# Reading an antibody interface with a DUF1090 protein

The starting design was an antibody Fv that lay across the helices of its target, a DUF1090 domain-containing protein from Enterobacterales. All structures and effects described here come from computational prediction, and real binding may differ.

Target sequence: MKKIILLTSLLMVLGSAQAAEPATGCSAKRAEVVEQIKYADAHGNSSQKAGLEKALKEIDQHCTNEGLLADRQQRVSEKQAKVAEREADLREAQASGNSKKIAKQQKKLDSANEELKDAQAQLSK

Starting design: VH: QVQLVQSGAEVKKPGASVKVSCKASGYNFNIYDIHWVRQAPGQGLEWMGVIDIEDGTAKYNEKFRGKATMTSDTSASTAYMELSSLRSDDTAVYYCARESRFYDHLLYWGQGTTVTVSS VL: DIVMTQSPSTLSASVGDRVTITCKASQDIDDQLAWYQQKPGKAPKLLISDDNKPQSGVPSRFSGSGSGTEFTLTISSLQPDDFATYFCQQGVSLPYTFGQGTKLEIK

Predicted starting complex, target first:
């Protein structure tokens, strides 16, 4: 490979210097709303677009990373409480010996665990 | 004590718009969705849609797409629903509601806002 | 959309009666069914979630049962405060849908 590698290396260095960590917190939230505005506009969803433009204004005026984290931590707490309730429901179904009820409550517990996992993942975004 | 307090009754002519407010208190407004349900005179309940307060996205019952616009003002802990191009068959009571703590069912309801559309 | 069909549309009963209201779903909704009570001029009030889980403060005479596509609300001993309209609602998929309602009247 020729001296084009040097030009490519320079461009890669410039590209590497321009590469940034993915946005998190309020910045990521803002970027997501901007993308959804573009999508709603492209699909002629005028009611959706109007709602998202209001949401963007609210983010610009009121979002703080500390407040967003606190909200997301509260959601995790609510999902943990849901998992605990589903675990109790499963124990009750198991005590009944009814295999259909056991399978249903296991499915509900699995779903609650997925919701908790998703809520926990939001803490870092 | 969770509370949803809605704006007062409205009388409108056909073709007008109306914006109904729903002020929430007693909980963290940002972490629960707000649903809208209508009830025409002498009729049952009809789910209109839901707004996610965190990101401002709404999902609409297809019947109300283009008729209803759902928004919120997080600093005022208030959700809004605007109805456009009103017709006489938009006459109804409009409720806002919040899901239960576990997001399963509509536990908390506003008192309702009567919208009357007449010539 | 999941269609919810209630029966009967109107039910006349006396204080002390046992009454039963039926709700059918057009497809399997597991136990994702709620029951609401509505009095004239008032917002609906959630009575029963997950087909058979009463809300806090709901009298023990109210009970729900059912599975899959067919659900019932039972009031074991009707009281004067129970004359109202009752709605079922599926919560499994959007749009959420309600039954057409059952008006419970004093005989």
């Amino acid at each position: 490979m020729k001296k084009i590698i040097l030009l490519t290396s320079l461009l890669m260095v410039l590209g590497s210097a321009q590469a940034a960590e993915p946005a998190t917190g309020c910045s990521a939230k803002r970027a997501e709303v901007v993308e959804q505005i573009k999508y709603a506009d492209a699909h002629g969803n005028s009611s959706q677009k109007a709602g998202l433009e209001k949401a963007l204004k609210e983010i610009d005026q009121h979002c703080t990373n500390e407040g967003l984290l606190a909200d997301r931590q509260q959601r995790v707490s609510e999902k943990q409480a849901k998992v605990a309730e589903r675990e109790a429901d499963l124990r009750e179904a198991q005590a009944s010996g009814n295999s259909k009820k056991i399978a249903k409550q296991q499915k509900k517990l699995d779903s609650a665990n997925e919701e908790l996992k998703d809520a926990q993942a939001q803490l870092s975004k | 004590q969770v509370q949803l307090v809605q704006s007062g009754a409205e009388v409108k002519k056909p073709g007008a718009s109306v914006k109904v407010s729903c002020k929430a208190s007693g909980y963290n407004f940002n972490i629960y969705d707000i649903h809208w349900v209508r009830q025409a005179p002498g009729q049952g309940l009809e789910w209109m849609g839901v707004i996610d307060i965190e990101d401002g996205t709404a999902k609409y019952n297809e019947k109300f797409r283009g008729k209803a616009t759902m928004t919120s003002d997080t600093s005022a802990s208030t959700a809004y629903m605007e109805l456009s191009s009103l017709r006489s068959d938009d006459t109804a009571v409009y409720y806002c509601a919040r899901e239960s703590r576990f997001y399963d069912h509509l536990l908390y309801w506003g008192q309702g806002t009567t919208v009357t559309v007449s010539s | 959309d999941i269609v919810m069909t209630q029966s009967p549309s109107t039910l006349s009963a006396s204080v002390g009666d046992r009454v039963t209201i039926t709700c059918k779903a057009s497809q399997d909704i597991d136990d994702q069914l709620a029951w609401y009570q509505q009095k004239p001029g008032k917002a609906p009030k959630l009575l029963i979630s997950d087909d058979n889980k009463p809300q806090s403060g709901v009298p023990s005479r109210f009970s729900g049962s059912g599975s899959g596509t067919e659900f019932t609300l039972t009031i074991s001993s009707l009281q004067p405060d129970d004359f109202a309209t009752y709605f079922c609602q599926q919560g499994v998929s959007l749009p959420y849908t309600f039954g057409q309602g059952t008006k419970l009247e004093i005989k």

Numbering is sequential along each chain and follows no antibody scheme. Binder residues carry a VH or VL label, and unlabelled residues belong to the target.

CDR-H1 sat against target Asp71, Gln74, Arg75 and Glu78, while CDR-H3 continued along the same helix to Arg86. CDR-H2 reached Lys29, Leu52, Arg72 and Arg75, and the VH framework touched the stretch from Ser47 to His62. VL presented aspartates to Arg86, Lys104, Lys107 and Lys108. Each variant was compared with its parent sequence, meaning the best design up to that point.

## 1. VH p.Gly56Ala, VH p.Phe102Ile and VL p.Asp50Gly

This variant altered three loops. VH Gly56 in CDR-H2 had only grazed Gly51 and Ala55. VH Phe102 in CDR-H3 had rested against Ala81, Lys82 and Glu85, and VL Asp50 in CDR-L2 had formed salt bridges with Arg86 and Lys108.

The combination was predicted to impair binding severely, and no reliable pose emerged. Losing the aromatic surface or the carboxylate could have been responsible, but the effects could not be separated.

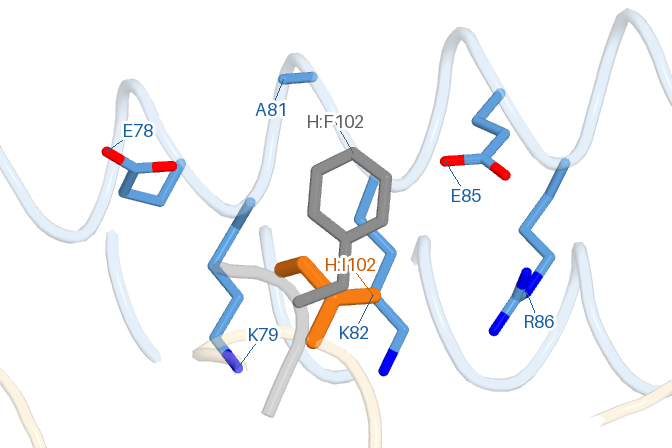
VH p.Phe102Ile is overlaid on the parent's pose near Ala81, Lys82 and Glu85, with the old side chain gray, the new one orange and target residues blue. Each close-up shows one of several predicted models, with close polar atoms joined by dashes; the text follows the consensus of the predictions, so the two can differ.

## 2. VL p.Asp31Lys

In CDR-L1, VL Asp31 had lain against Lys104 and paired with Lys108. Lysine reversed its charge.

This variant was expected to be a much weaker binder and could not be placed on the target with confidence. The likely cause was that an attraction had become a repulsion within a lysine-rich patch.

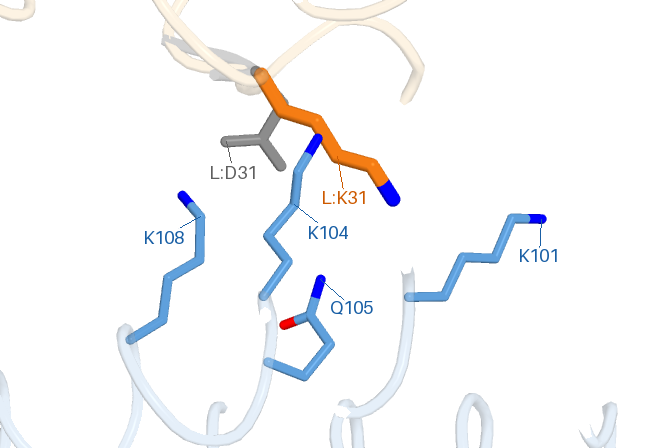
VL p.Asp31Lys is overlaid on the parent's pose beside target Lys101, Lys104 and Lys108.

## 3. VH p.Arg101His

VH Arg101 in CDR-H3 had leaned on Glu78 and formed a salt bridge with it. Histidine substituted a shorter, mostly neutral ring.

Predicted binding fell sharply, leaving no dependable pose to inspect. The compact ring may have been unable to lie along Glu78 as a flexible side chain could.

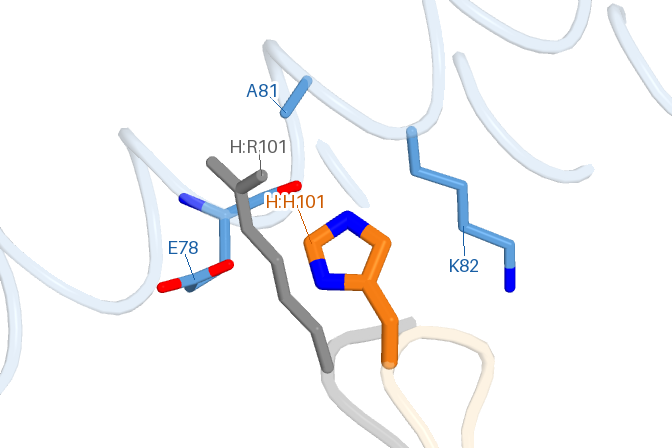
VH p.Arg101His is set on the parent's pose with target Glu78, Ala81 and Lys82.

## 4. VL p.Asp31Gln

Here VL Asp31, the neighbour of Lys104 and partner of Lys108, became a neutral and slightly longer amide.

The mutation was predicted to impair binding greatly, and the placement of the Fv became uncertain. Since glutamine brought no positive charge, repulsion alone probably did not explain variant 2. The carboxylate itself seemed to matter.

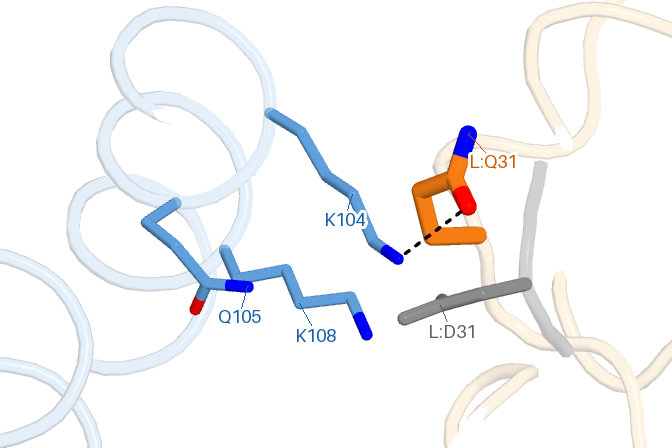
VL p.Asp31Gln is shown with target Lys104, Gln105 and Lys108.

## 5. VH p.Glu54Asp, VH p.Gly56Val and VH p.Ala58Thr

All three mutations fell in CDR-H2. VH Glu54 had formed salt bridges with Arg72 and Arg75, touched Leu68 and hydrogen-bonded to Lys29 through its backbone. VH Gly56 had skimmed Gly51 and Ala55, and VH Ala58 had just reached Gln48.

A far weaker binder was expected, with no trustworthy pose. A shorter acid might have fallen short of the arginines, or added bulk might have crowded this version of the loop. No single mutation could be blamed.

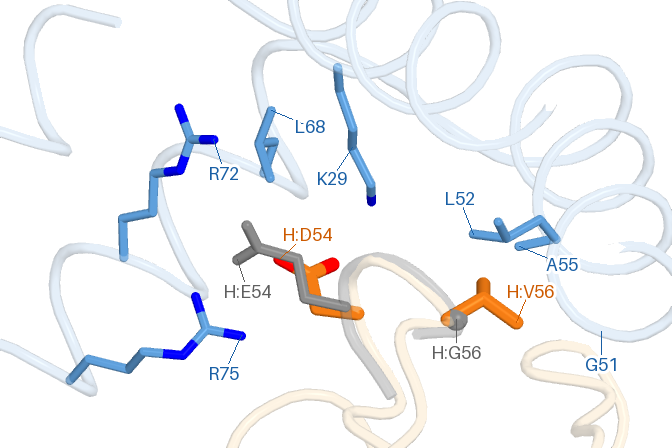
VH p.Glu54Asp and VH p.Gly56Val are overlaid on the parent's pose among target Lys29, Ala55, Arg72 and Arg75.

## 6. VH p.Arg101Lys

Lysine kept the positive charge with which VH Arg101 had engaged Glu78, but replaced the flat guanidinium group with an amine.

The change was predicted to impair binding heavily, and no clear pose resulted. Charge alone was therefore insufficient, which suggested that the shape or hydrogen-bonding pattern of the side-chain tip counted.

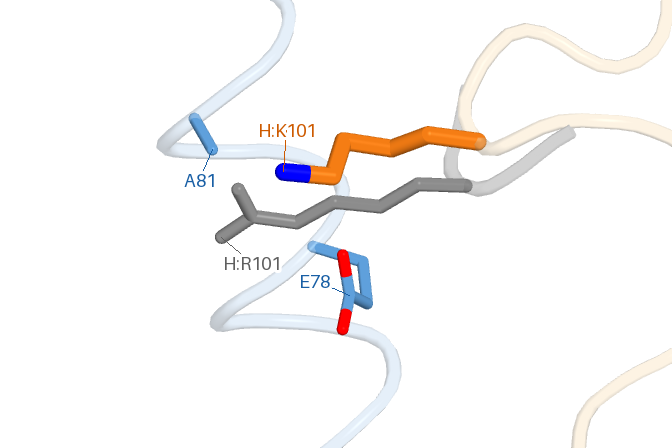
VH p.Arg101Lys is placed on the parent's pose next to target Glu78 and Ala81.

## 7. VH p.Ala58Glu

VH Ala58 had made only glancing contact with Gln48. Glutamate added both length and negative charge.

The result was expected to be a much weaker binder and lacked a reliable pose. The faint original contact did not explain so large an effect.

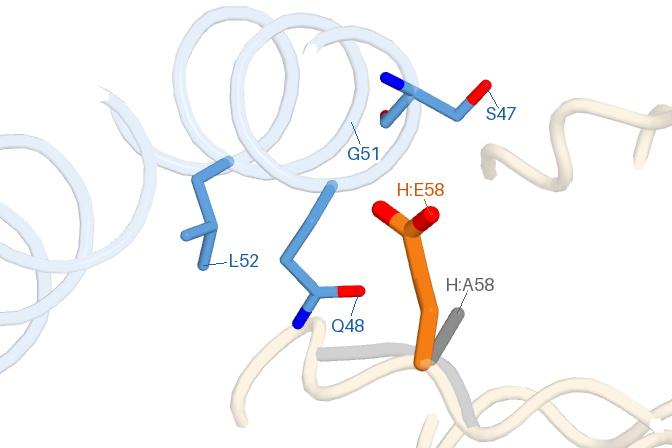
VH p.Ala58Glu is overlaid on the parent's pose near target Ser47, Gln48 and Leu52.

## 8. VH p.Tyr32Leu, VH p.Thr57Pro and VH p.Tyr103Phe

Each mutation removed a hydroxyl group. VH Tyr32 in CDR-H1 had hydrogen-bonded to Glu78, VH Thr57 in CDR-H2 had touched Leu52, and VH Tyr103 in CDR-H3 had rested on Lys79.

Together they were predicted to impair binding severely, and the complex was poorly defined. Loss of the bond to Glu78 and proline's restriction of the backbone were both plausible causes, though neither was tested alone.

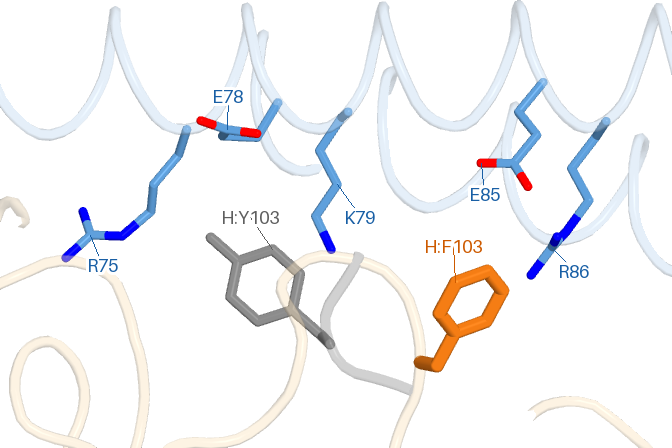
VH p.Tyr103Phe is set on the parent's pose with target Glu78, Lys79 and Arg86.

## 9. VH p.Asn28Leu, VL p.Asp31Met and VL p.Asp50Glu

VH Asn28 in CDR-H1 had hydrogen-bonded to Asp71 and Gln74. VL Asp31 had paired with Lys108, and VL Asp50 with both Arg86 and Lys108.

Expected binding was far weaker, with no convincing pose. Removing the charge of VL Asp31 may have sufficed, as in variant 4, so little could be inferred about the other mutations.

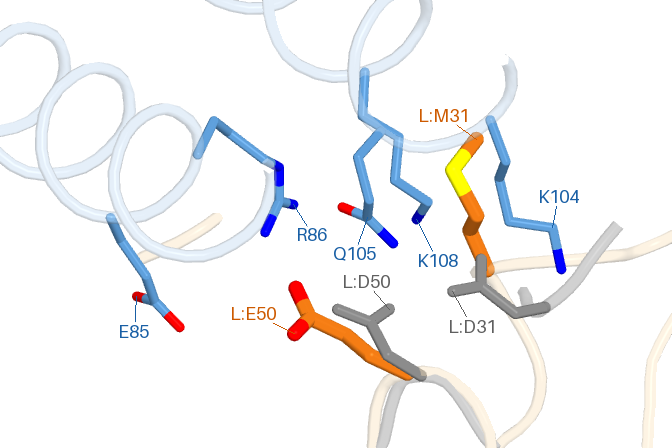
VL p.Asp31Met and VL p.Asp50Glu are overlaid on the parent's pose beside target Arg86, Lys104 and Lys108.

## 10. VH p.Ile31Tyr

VH Ile31 in CDR-H1 had nestled against Asp71, Gln74 and Arg75. Tyrosine put a larger, aromatic group there.

This was predicted to impair binding greatly, and the pose was again unreliable. The ring may have been too large for that spot on the helix. The starting design remained the parent sequence.

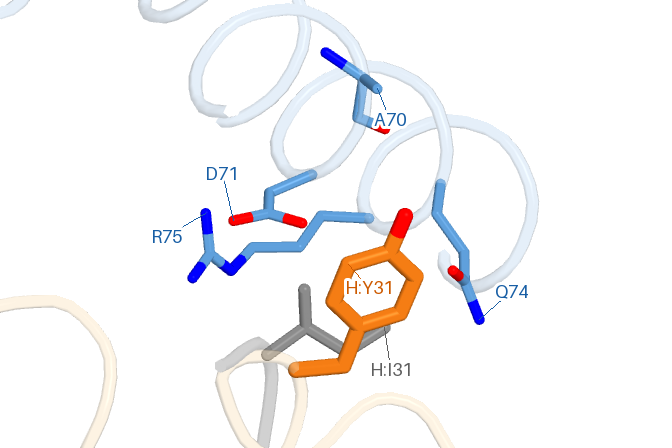
VH p.Ile31Tyr is placed on the parent's pose against target Asp71, Gln74 and Arg75.

## 11. VH p.Gly56Trp

With no side chain, VH Gly56 had scarcely met Gly51 and Ala55. This time it was changed on its own, to tryptophan.

The variant was expected to be a stronger binder and became the parent sequence. VH Trp56 lay against Lys29, Ala55, Glu58 and Ile59, although Arg75 lost its hydrogen bond to the VH Asn30 backbone and its packing with VH Ile31 and VH Glu54. Covering previously unused surface probably outweighed those losses.

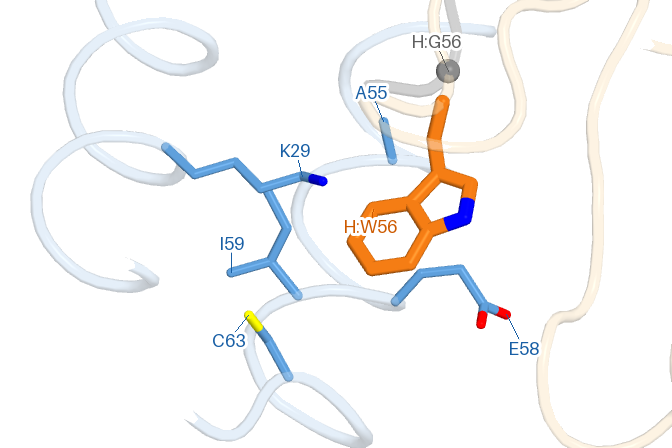
VH p.Gly56Trp is shown among target Lys29, Ala55, Glu58 and Ile59.

## 12. VH p.Asn30Asp

VH Asn30 in CDR-H1 had touched Asp71 and hydrogen-bonded to it. Aspartate kept the shape while exchanging the amide for a carboxylate.

The mutation was predicted to impair binding and was not retained. VH Asp30 still touched Asp71, now placing like charges together, and the salt bridges from VH Glu54 to Arg72 and VH Asp104 to Lys82 disappeared. This position probably needed a neutral hydrogen-bond donor.

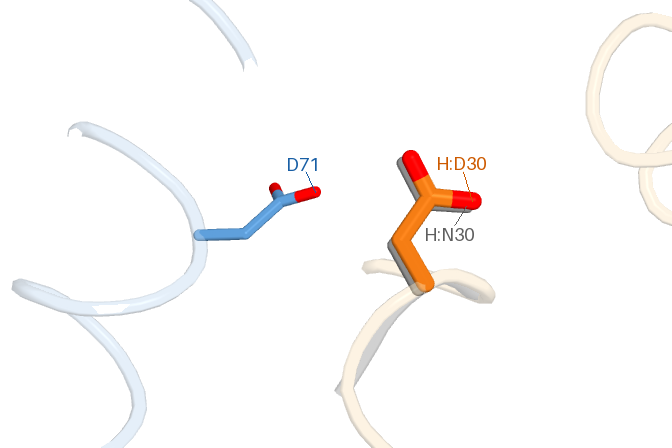
VH p.Asn30Asp is shown beside target Asp71.

## 13. VH p.Asp55Arg, VH p.Arg101Gln and VL p.Gln32Glu

VH Asp55 in CDR-H2 had brushed Lys29, Val33 and Ala55, while VH Arg101 had held its salt bridge with Glu78. VL Gln32 in CDR-L1 had made no consistent target contact.

The set was predicted to improve binding, and all three mutations were carried forward. VH Arg55 hydrogen-bonded to Gln122 and, through its backbone, to Gln36. VH Gln101 stayed against Glu78 and bonded to that residue's backbone, while VL Glu32 formed a salt bridge with Lys108. Elsewhere, VH Ile31 regained packing with Arg75, VH Thr57 left Leu52, VH Thr71 left Lys54, and VH Asp104 approached the like-charged Glu115.

The extra acid plausibly suited the lysine patch, and glutamine may have offered a geometry that histidine and lysine lacked. Credit could not be divided, but the VH Arg101 salt bridge was dispensable in this combination.

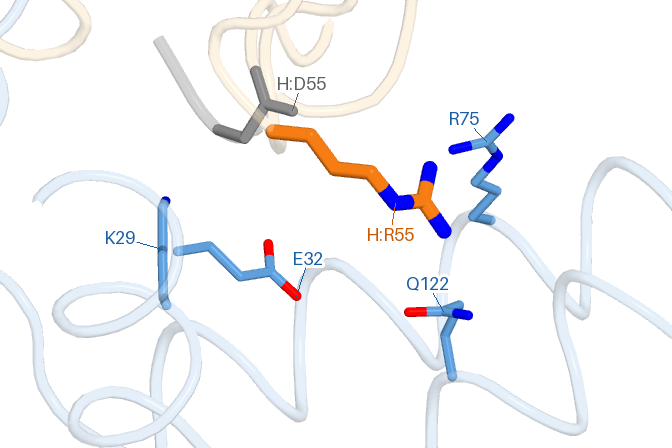
VH p.Asp55Arg is shown with target Lys29, Glu32, Arg75 and Gln122.

## 14. VH p.Trp56Val

In the updated parent sequence, VH Trp56 had rested only on Ala55. Valine offered a much smaller, branched hydrophobic group.

A stronger binder was expected, and this variant became the parent sequence. VH Val56 fitted against Val33 and Ala55, its backbone hydrogen-bonded to Gln36, and VH Glu54 gained packing with Leu68 and Arg72. The compact side chain probably let the loop settle more closely. The same valine had appeared in variant 5, whose poor prediction may thus have reflected its companion mutations or the different parent sequence.

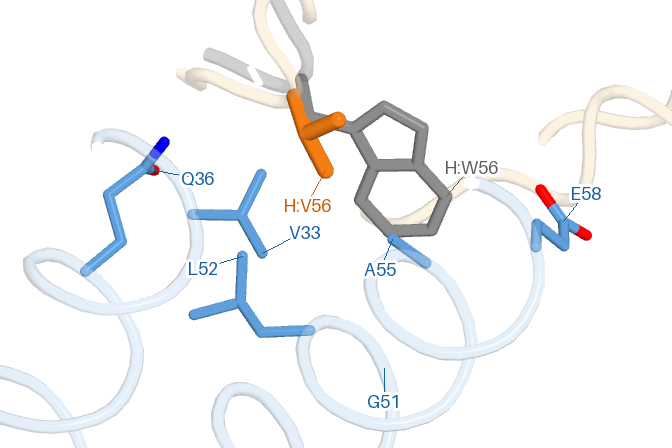
VH p.Trp56Val is shown near target Val33, Gln36 and Ala55.

## 15. VH p.Thr57Asp

By this stage VH Thr57 had acquired a hydrogen bond to Gln36. Aspartate replaced it with an acidic side chain.

Predicted binding was essentially unchanged, so the parent sequence was kept. VH Asp57 hardly reached Gln36, but VH Tyr60 gained a hydrogen bond to Gln48 and VL Lys53 a salt bridge with Glu85. The gains may have offset the loss.

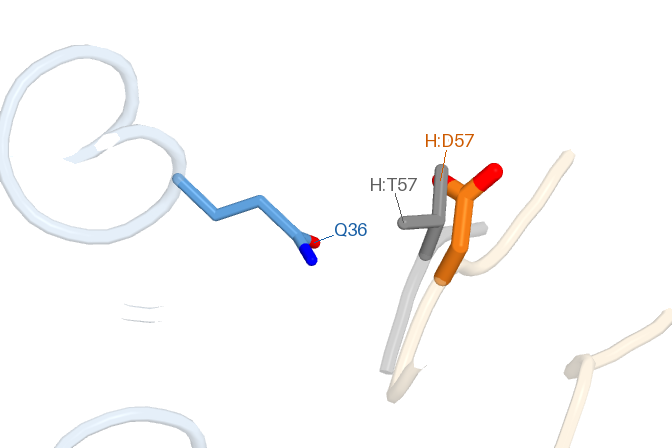
VH p.Thr57Asp is shown next to target Gln36.

## 16. VH p.Ile31Glu, VH p.Tyr32Lys and VL p.Asn52Lys

Three neutral residues became charged. VH Ile31 had lain against Asp71, Gln74 and Arg75, and VH Tyr32 had touched and hydrogen-bonded to Glu78. VL Asn52 in CDR-L2 had hydrogen-bonded to Lys104.

The variant was expected to be a far weaker binder and was set aside. VH Glu31 retained contact with Gln74 and Arg75 but sat near the like-charged Glu78. VH Lys32 only grazed Arg75, and VL Lys52 found no stable partner. VH Arg55 also exchanged its bonds to Glu32 and Gln36 for a salt bridge with Asp118, while VH Val56 left Ala55. Repulsion and lost hydrogen bonds probably disturbed the wider interface, though each mutation's share was unknown.

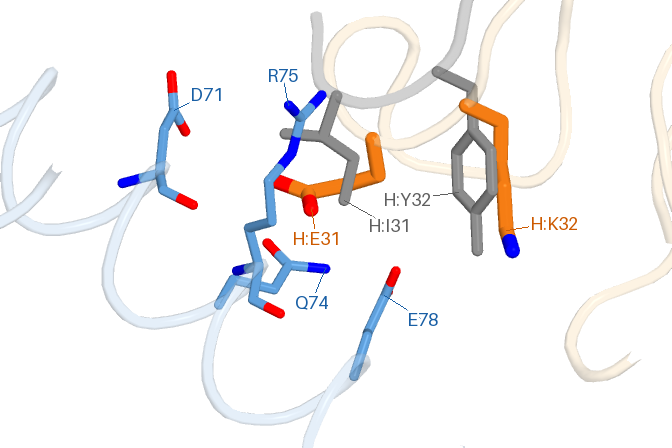
VH p.Ile31Glu and VH p.Tyr32Lys are shown with target Asp71, Gln74, Arg75 and Glu78.

## The best design and what the predictions favored

Variant 14 was the best overall and was expected to be a much stronger binder than the starting design. Its net mutations were VH p.Asp55Arg, VH p.Gly56Val, VH p.Arg101Gln and VL p.Gln32Glu.

Final design: VH: QVQLVQSGAEVKKPGASVKVSCKASGYNFNIYDIHWVRQAPGQGLEWMGVIDIERVTAKYNEKFRGKATMTSDTSASTAYMELSSLRSDDTAVYYCARESQFYDHLLYWGQGTTVTVSS VL: DIVMTQSPSTLSASVGDRVTITCKASQDIDDELAWYQQKPGKAPKLLISDDNKPQSGVPSRFSGSGSGTEFTLTISSLQPDDFATYFCQQGVSLPYTFGQGTKLEIK

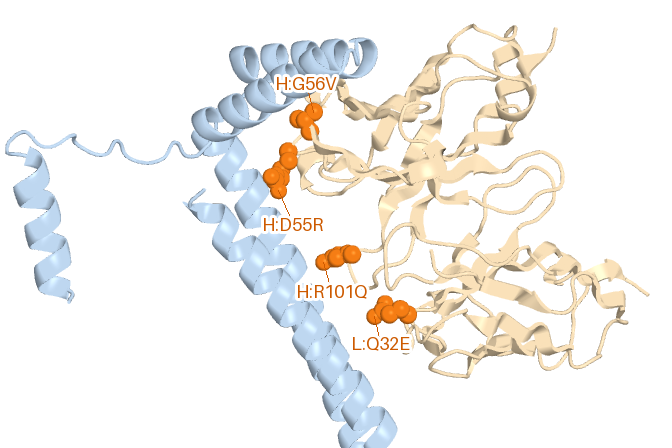
The whole final complex is shown with the target pale blue, the binder pale orange and the side chains that differ from the start as orange spheres.

The predictions favored an acidic VL surface facing target Lys104, Lys107 and Lys108, supplied by VL Asp30, VL Asp31, VL Glu32 and VL Asp50. The evidence was clearest for VL Asp31. Along Asp71 to Glu78, they favored neutral hydrogen-bonding groups at VH Asn28, VH Asn30 and VH Tyr32, with aliphatic packing from VH Ile31. Arginine served at VH position 101, as did glutamine alongside its companion mutations, and the aromatic VH Phe102 covered Ala81, Lys82 and Glu85.

In CDR-H2, the preferred arrangement had acidic VH Glu54 facing Arg72 and Arg75, basic VH Arg55 facing target Glu32, and compact, hydrophobic VH Val56 against Val33 and Ala55. Several of these positions were changed only in groups, and VL Asp30 not at all, so their individual importance remained uncertain.

The predictions argued against removing or reversing the charge of VL Asp31, placing an acid at VH position 30 or 58, putting tyrosine at VH position 31, and using histidine or lysine at VH position 101.